The target was a PE domain-containing protein from Streptomyces, possibly a single domain of it.

Target sequence: MANEYAVTQDALTRFSKTAQERADRLREIRAALGAHSPRADAFGKLPEAEQTSQDYLERVDATLENLGFAADQQEQIGEFIEMTARSYQETEEHTGDQIRTIAAQSRGTI

Starting minibinder sequence: DETIEQLKAVLEILEQIFDTADSMMDDAEDLDEILKMLGVDDDPIKEPLKEVYDEAETLHDDAREFRKIVRKAIKILEKEEKRA

The two are predicted to dock like this:
Amino acid sequence: MANEYAVTQDALTRFSKTAQERADRLREIRAALGAHSPRADAFGKLPEAEQTSQDYLERVDATLENLGFAADQQEQIGEFIEMTARSYQETEEHTGDQIRTIAAQSRGTI
Amino acid sequence: DETIEQLKAVLEILEQIFDTADSMMDDAEDLDEILKMLGVDDDPIKEPLKEVYDEAETLHDDAREFRKIVRKAIKILEKEEKRA
């Protein structure tokens, strides 16, 4: 019961931290990808080079957008998990305080 | 060639995307399993967790298609070098 809540709070805190670190990692990957964007004419002049250049530019734009979205999502889920973990901790502490108060009152009535 | 080297760097970046997407899916699955063991299957976090898993699959699939294009681009440029 209480040990399960403590293990769960610890797990939630780790997931929150990992998600926030992953958001930073995704933004780093996005920046690295943006820095390695060859020019459209770098693929040569063969007919298949023109189609491949267009496909590349469209895909890099889509990938940069998806990386940004995933980074924001990881940051948001990390904050959500952190709030959830704090809510469980506050509930556990409040319940523990009520039990200690009741036990102290009972002890005093002997 | 500088362009080929840039495209090879992109292939390495795509591997980082694969690894990160896999970790997103793993974490979403692990947290979902913890919620199941606690009997809290209706927690409000379940839907955002599914959305994370779905985005990780999108990232992975998109990176796979991007890799095909990058490999094709490298082959085109290597063909150009041989003709020169």
């Amino acid at each position: 019961m209480a040990n399960e809540y403590a293990v769960t709070q610890d797990a939630l805190t780790r997931f929150s931290k990992t998600a926030q670190e992953r958001a930073d990692r995704l933004r780093e990957i996005r920046a690295a990808l943006g820095a390695h964007s060859p020019r459209a004419d770098a693929f040569g002049k063969l007919p298949e080079a023109e189609q491949t250049s267009q496909d590349y530019l469209e895909r890099v734009d889509a990938t940069l957008e998806n990386l940004g979205f995933a980074a924001d999502q990881q940051e948001q889920i990390g904050e959500f998990i952190e709030m959830t973990a704090r809510s469980y901790q506050e509930t556990e502490e409040h319940t523990g305080d009520q039990i200690r108060t009741i036990a102290a009152q009972s002890r005093g009535t002997i | 060639d500088e362009t080929i080297e840039q495209l090879k760097a992109v292939l390495e970046i795509l591997e980082q995307i694969f690894d990160t997407a896999d970790s997103m899916m793993d974490d979403a699955e692990d947290l979902d399993e913890i919620l199941k063991m606690l009997g809290v299957d209706d927690d409000p976090i379940k839907e955002p967790l599914k959305e994370v898993y779905d985005e990780a699959e999108t990232l992975h699939d998109d990176a796979r298609e991007f890799r095909k294009i990058v490999r094709k681009a490298i082959k085109i440029l290597e063909k150009e070098e041989k003709r020169a």

All structures and binding effects here were computed and would need confirming by experiment.

Round 1 tested Ile13Val in the binder's first helix, where isoleucine lay against target Ala32, Leu33 and His36. The predicted verdict was inconsequential, and the parent sequence was kept. Valine still reached Ala32 and Leu33, while binder Val10 picked up His36, perhaps making up for the shorter side chain.

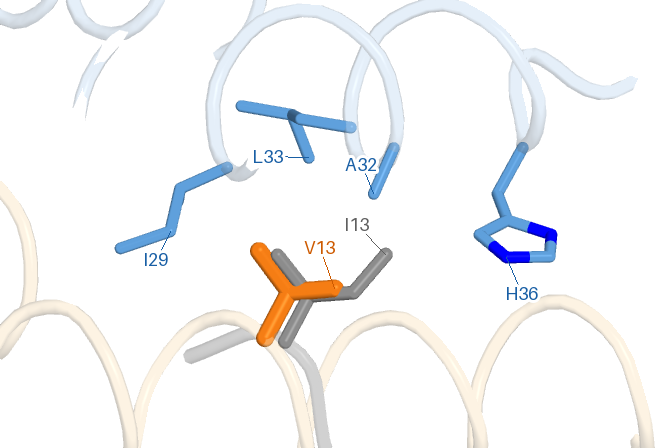
Ile13Val beside target Ile29, Ala32, Leu33 and His36, with the old side chain gray, the new one orange and target residues blue. In every panel, a dashed line is a polar contact in that particular model; the text goes by what most predictions agree on, which may be fewer bonds.

Round 2 made Asp27Glu, also in the first helix. The aspartate had rested on target Phe15 and formed a salt bridge with Arg22. This variant was predicted to bind much more loosely and was dropped. No reliable bound arrangement emerged. Since the charge was unchanged, the extra methylene may have put the carboxylate out of position in a site with little spare room.

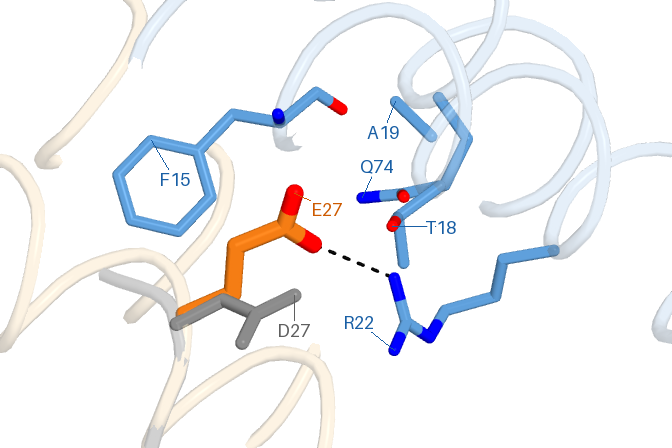
Asp27Glu with target Phe15, Thr18, Ala19, Arg22 and Gln74.

Round 3 introduced Lys72Pro in the second helix, at a lysine that only grazed target Thr52. With this mutation, the binder was expected to grip far less tightly than the parent sequence, which stayed in place. The complex could not be modelled with confidence. Proline lacks the amide hydrogen needed within a helix, so it probably distorted the stretch carrying the binder's interface residues Ile69, Ala73 and Ile76.

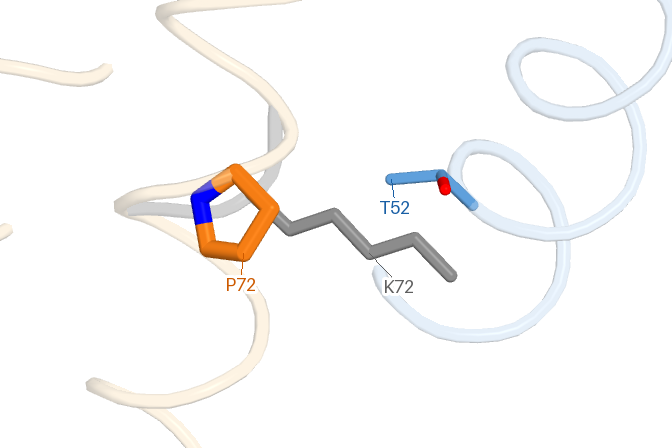
Lys72Pro near target Thr52, with the variant laid onto the earlier design's pose.

Round 4 tried Ala9Asp, where the first-helix alanine touched target His36. Predicted recognition of the target was about equal to that of the parent sequence, and the mutation was not adopted. Aspartate kept the His36 contact, suggesting a position exposed enough to accommodate a charge.

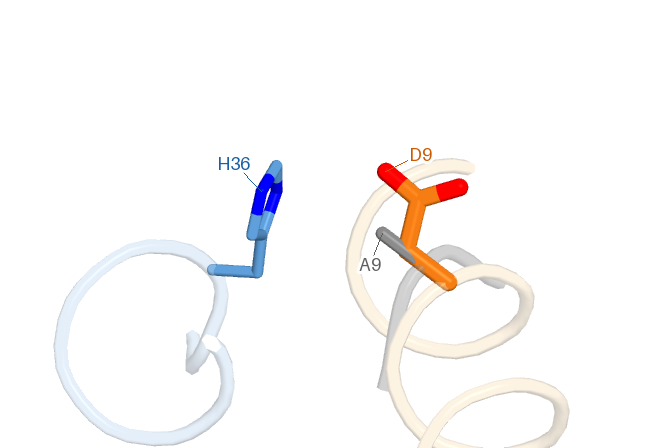
Ala9Asp next to target His36.

Round 5 combined Asp27Glu, Leu31Thr and Lys79Asp. Asp27 had engaged target Phe15 and Arg22, Leu31 in the same helix had covered Phe15 and Ile81, and Lys79 in the second helix had brushed Glu48. The computed verdict was strongly detrimental, and the set was discarded. The model found no dependable placement for the binder. Asp27Glu had done as much alone, so the effects of the other mutations could not be read.

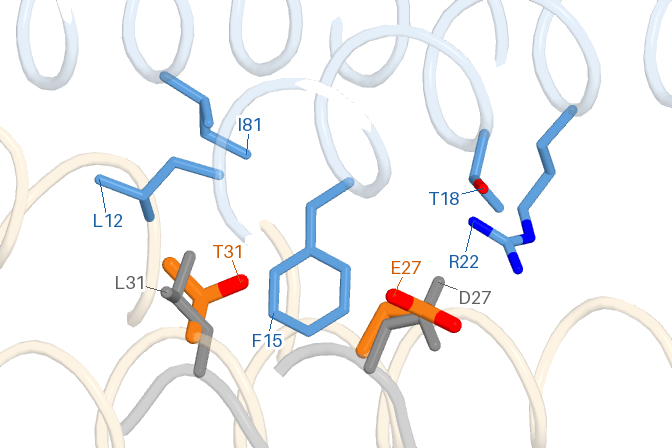
Asp27Glu and Leu31Thr with target Leu12, Phe15, Thr18, Arg22 and Ile81.

Round 6 reversed a charge in the second helix with Glu51Arg. The glutamate had made only glancing contact with target Gln73. Binding was predicted to be looser, so the parent sequence stood. Arginine sat just as lightly on Gln73, while binder Ile45 lost target Ile77. That may have contributed, but the contacts at position 51 offered no explanation.

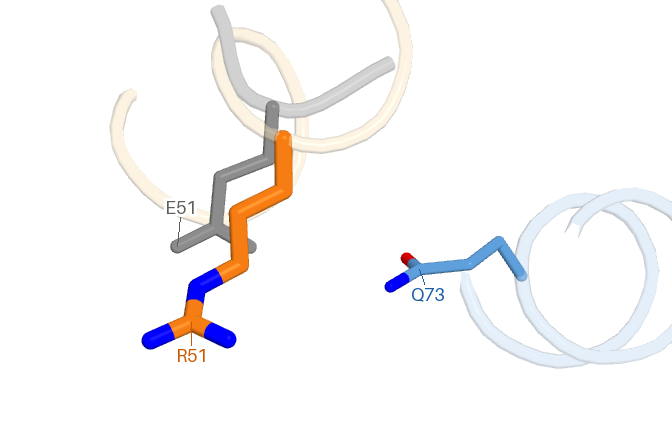
Glu51Arg beside target Gln73.

Round 7 made Ile45Val near the start of the second helix, where isoleucine nestled against target Ile77, Phe80 and Ile81. The modelled grip was weaker than that of the parent sequence, and the mutation was set aside. Valine merely skimmed Leu12, Phe80 and Thr84. This hydrophobic patch apparently needed the reach of isoleucine, although the same shortening had been tolerated at binder position 13.

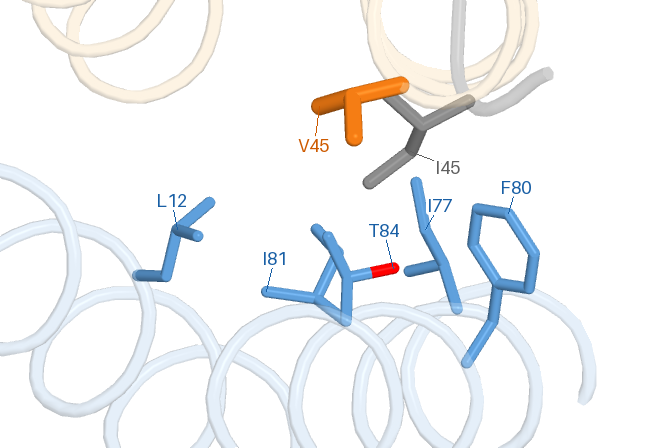
Ile45Val among target Leu12, Ile77, Phe80, Ile81 and Thr84.

Round 8 brought together Val10Thr in the first helix and Leu59His and Phe66Tyr in the second. Val10 had touched target Leu33, Leu59 had met Asn66 and Leu67, and Phe66 had sat among Leu33, Tyr56, Arg59, Val60 and Thr63. Predicted recognition was far poorer than in the parent sequence, and none was retained. The binder had no well-supported position on the target. Each mutation added polar atoms to a hydrophobic contact, a plausible cost, though no single one could be blamed.

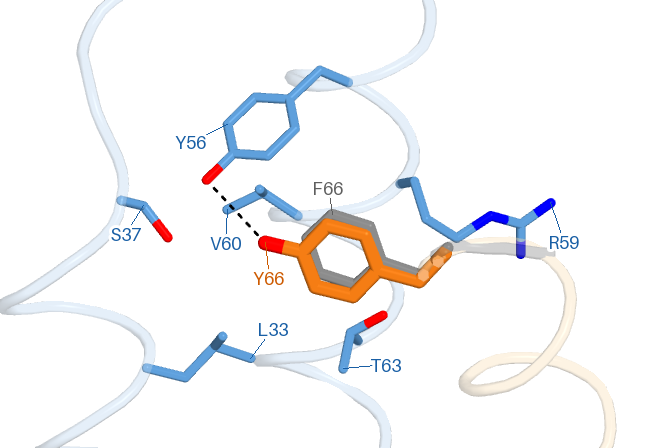
Phe66Tyr surrounded by target Leu33, Ser37, Tyr56, Arg59, Val60 and Thr63.

Round 9 tested Ser23Glu, replacing a first-helix serine that hydrogen-bonded to target Arg22. The predicted verdict was beneficial, and this variant became the parent sequence. Glutamate formed salt bridges with both Arg22 and Arg25. Its length and negative charge likely suited these arginines, which lay a helical turn apart on the same face.

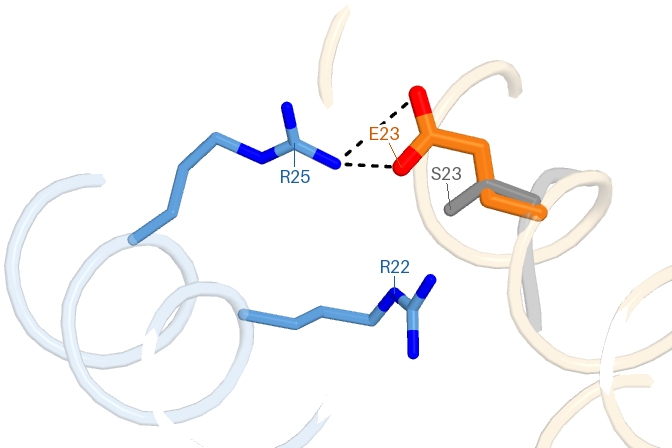
Ser23Glu with target Arg22 and Arg25.

Round 10 combined Gln16Lys and Leu38Asn in the first helix with Val52Thr in the second. Gln16 had leaned on target Ile29, Leu38 on Thr8, and Val52 on Gln73 and Ile77. The variant was predicted to bind much more tightly, and all three mutations entered the parent sequence.

Lys16 stayed on Ile29, Asn38 met Glu4, and Thr52 contacted Phe15 while hydrogen-bonding to Gln74. Nearby, binder Leu31 and Ile34 gained target Ala11 and binder Ile45 gained Thr84, whereas Leu31 left Ile81 and both Asp30 and Ile34 left Phe15. Threonine is close to valine in shape but adds a hydroxyl, which could suit a spot between an aromatic ring and an amide. Still, the gain could be assigned only to the set.

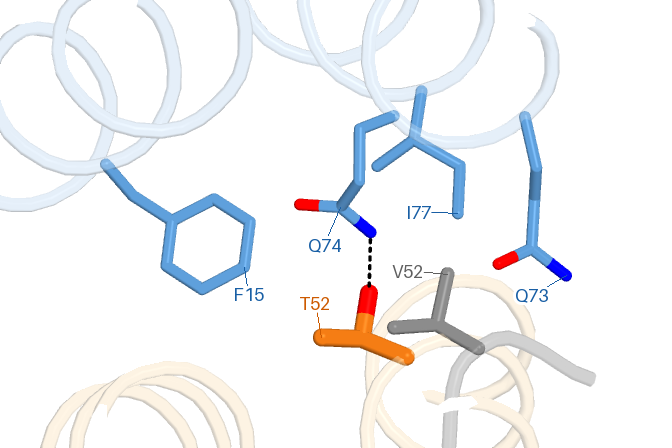
Val52Thr with target Phe15, Gln73, Gln74 and Ile77.

Round 11 made Met24Gln, Leu59Trp and Arg83Gln. Met24 had lain against target Arg22 and Gln74, Leu59 against Asn66, Leu67 and Ala70, and Arg83, at the binder's tail, had scarcely reached Leu46. The expected grip was about as tight as that of the parent sequence, which was kept. Both glutamines preserved the earlier contacts, and tryptophan settled on Leu26 and Ala70. Binder Asp62 gained a hydrogen bond to target Asn66, but binder Glu55 lost Phe69 and Ala70 and other contacts shifted, so gains and losses may have cancelled.

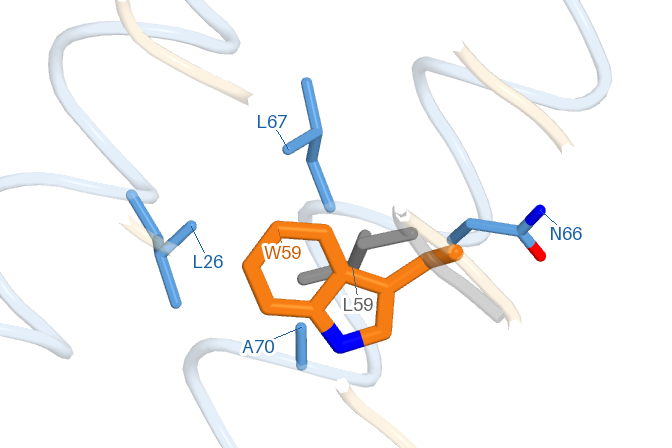
Leu59Trp with target Leu26, Asn66, Leu67 and Ala70.

Round 12 tried Glu51Asp, at a glutamate now on the fringe of target Gln73 and Ile77. Computed recognition matched that of the parent sequence, and glutamate was retained. Aspartate made the same faint contacts. Together with Glu51Arg, this hinted that avoiding a positive charge mattered more here than the length of the acid.

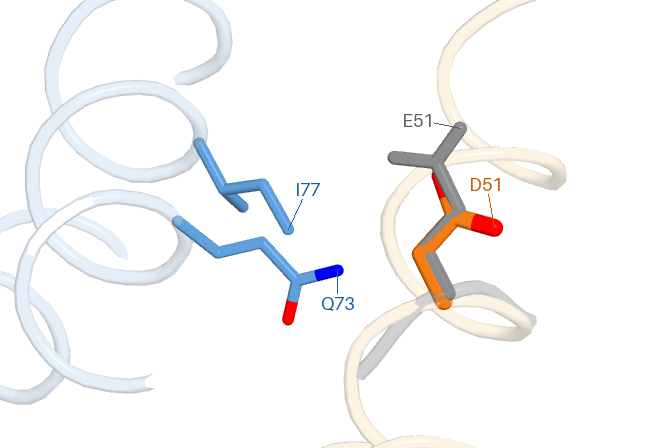
Glu51Asp near target Gln73 and Ile77.

Round 13 introduced Gln6Arg early in the first helix, where glutamine rested on Pro38 in a target loop. The predicted verdict was neutral, leaving the parent sequence unchanged. Arginine kept Pro38 and hydrogen-bonded to the backbone of target Ala35, while binder Asn38 lost target Glu4. An exposed hydrogen bond competes with water and may have added little.

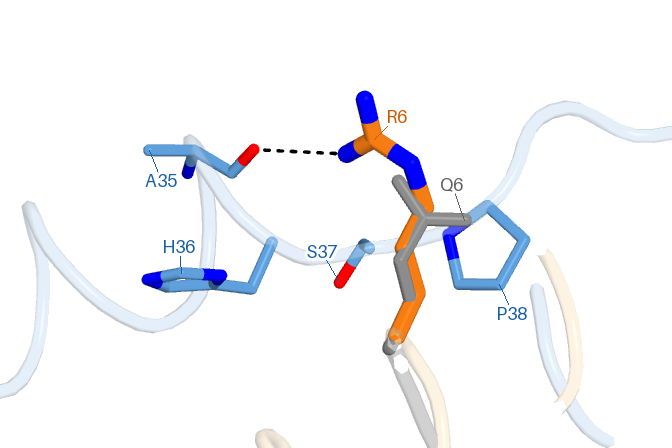
Gln6Arg alongside target Ala35, His36, Ser37 and Pro38.

Round 14 combined Gln6Ile, Thr52Ile and Lys79Phe. Gln6 had touched target Pro38, and Thr52 had contacted Phe15 and hydrogen-bonded to Gln74. Lys79 had by now come to lie on Leu46, with a salt bridge to Glu48. Looser binding was predicted, and the set was dropped.

Ile6 met His36 and Pro38, though binder Thr3 and Leu7 lost that proline. Ile52 reached Phe15, Gln73 and Ile77 but could not hydrogen-bond to Gln74, and Phe79 found no lasting partner. Trading specific polar interactions for hydrophobic bulk may have been the cost, but the mutations were not separated.

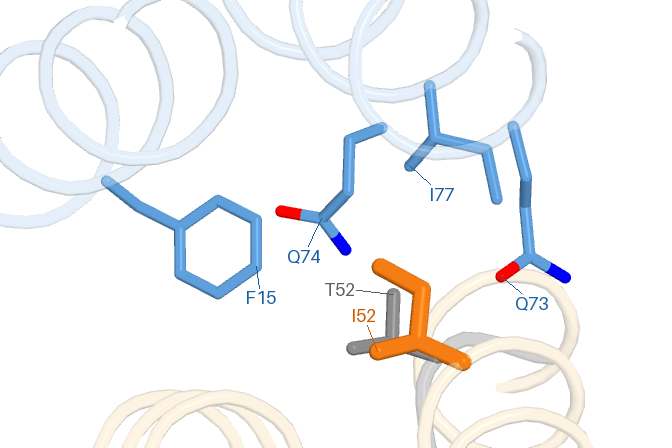
Thr52Ile with target Phe15, Gln73, Gln74 and Ile77.

Round 15 made Glu80Val near the end of the second helix. The glutamate had lain along target Gly44 and Leu46 and hydrogen-bonded to the backbone of Lys45 and Leu46. The variant was expected to hold the target about as tightly as the parent sequence and was not carried forward. Valine kept only Leu46, and a few binder contacts with target His36 and Phe43 lapsed. A new salt bridge from binder Arg83 to target Glu48 may have compensated.

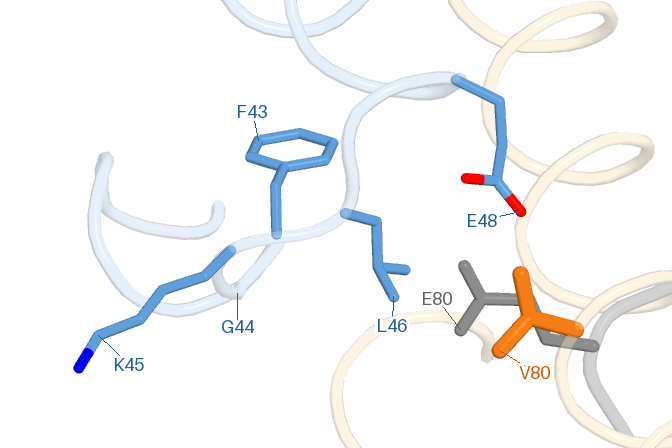
Glu80Val beside target Phe43, Gly44, Lys45, Leu46 and Glu48.

Round 16 tested Asp27Tyr, Leu31Asn and Leu59Ile. Asp27 had paired with target Arg22 and touched Phe15, Leu31 had covered Ala11, Leu12 and Phe15, and Leu59 had met Asn66, Leu67 and Ala70. Predicted recognition was much poorer than in the parent sequence, and the variant was discarded.

Tyr27 lay on Phe15 and Thr18 and hydrogen-bonded to the backbone of Arg14 and Phe15, but the salt bridge was gone. Asn31 made no persistent contact, and Ile59 only grazed Leu26, Asn66 and Ala70. The lost charge pair and the weakened hydrophobic packing could each have contributed.

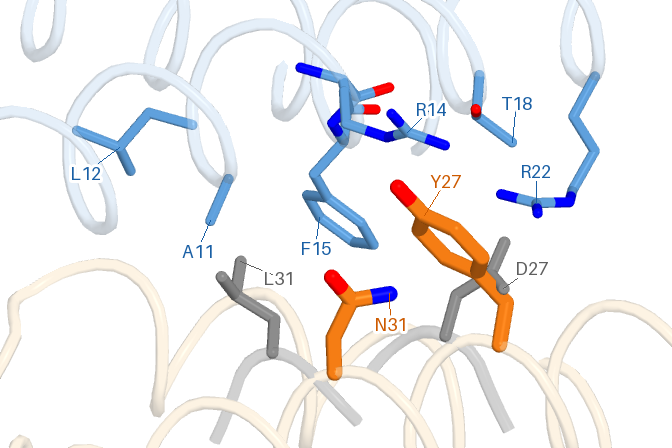
Asp27Tyr and Leu31Asn with target Ala11, Leu12, Arg14, Phe15, Thr18 and Arg22.

Round 17 tried Leu77Trp in the second helix, where leucine sat against target Phe43. The computed verdict was inconsequential, and leucine stayed. Tryptophan contacted Leu46 instead, and binder Lys79 lost its contact with that residue. The larger ring seemed to exchange one hydrophobic partner for another with no net gain.

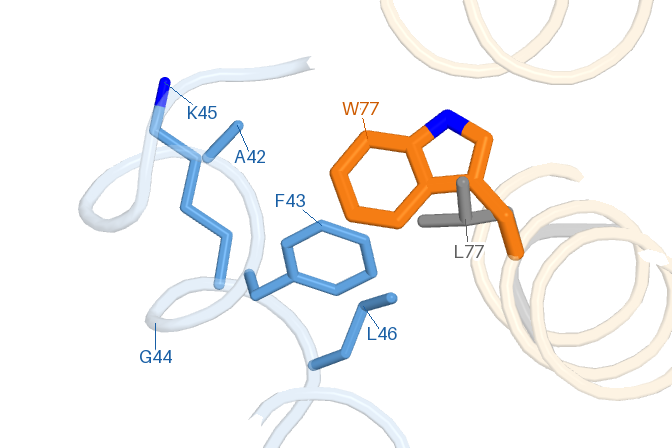
Leu77Trp near target Ala42, Phe43, Gly44, Lys45 and Leu46.

The best design was the round 10 variant, carrying Gln16Lys, Ser23Glu, Leu38Asn and Val52Thr. It was predicted to bind far better than the starting design, with a confidently modelled interface.

Final sequence: DETIEQLKAVLEILEKIFDTADEMMDDAEDLDEILKMNGVDDDPIKEPLKETYDEAETLHDDAREFRKIVRKAIKILEKEEKRA

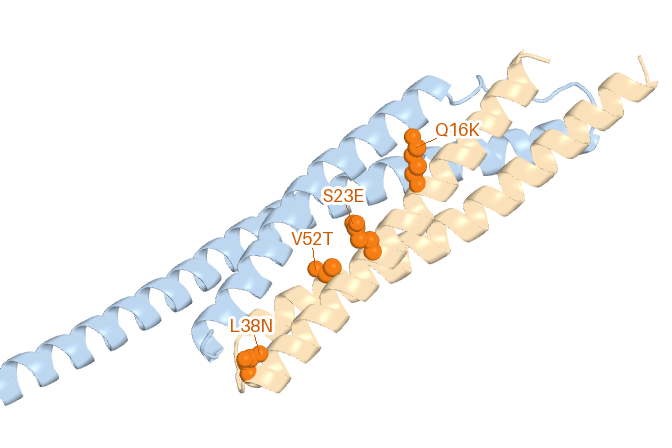
The whole final complex, with the target pale blue, the binder pale orange and side chains that differ from the start shown as orange spheres.

Overall, the predictions favored two intact helices presenting a long hydrophobic face with well-placed polar groups. The clearest preferences on the binder were glutamate at 23 for target Arg22 and Arg25, the short aspartate at 27 for Arg22 and Phe15, and isoleucine at 45 for the patch around Phe80 and Ile81.

Combined mutations gave less certain support for binder Thr52 at target Gln74 and Phe15, Lys79 at Glu48, and hydrophobic side chains at 10, 31, 59 and 66, with Leu31 covering target Leu12 and Phe15 and Phe66 sitting between Leu33 and Tyr56. Binder positions 6, 9, 13, 77 and 80 each accepted a substitution without predicted gain. The predictions argued against proline within the second helix, a longer side chain at 27, a shorter one at 45, arginine at 51 and, more tentatively, polar groups in the hydrophobic contacts at 10, 31, 59 and 66.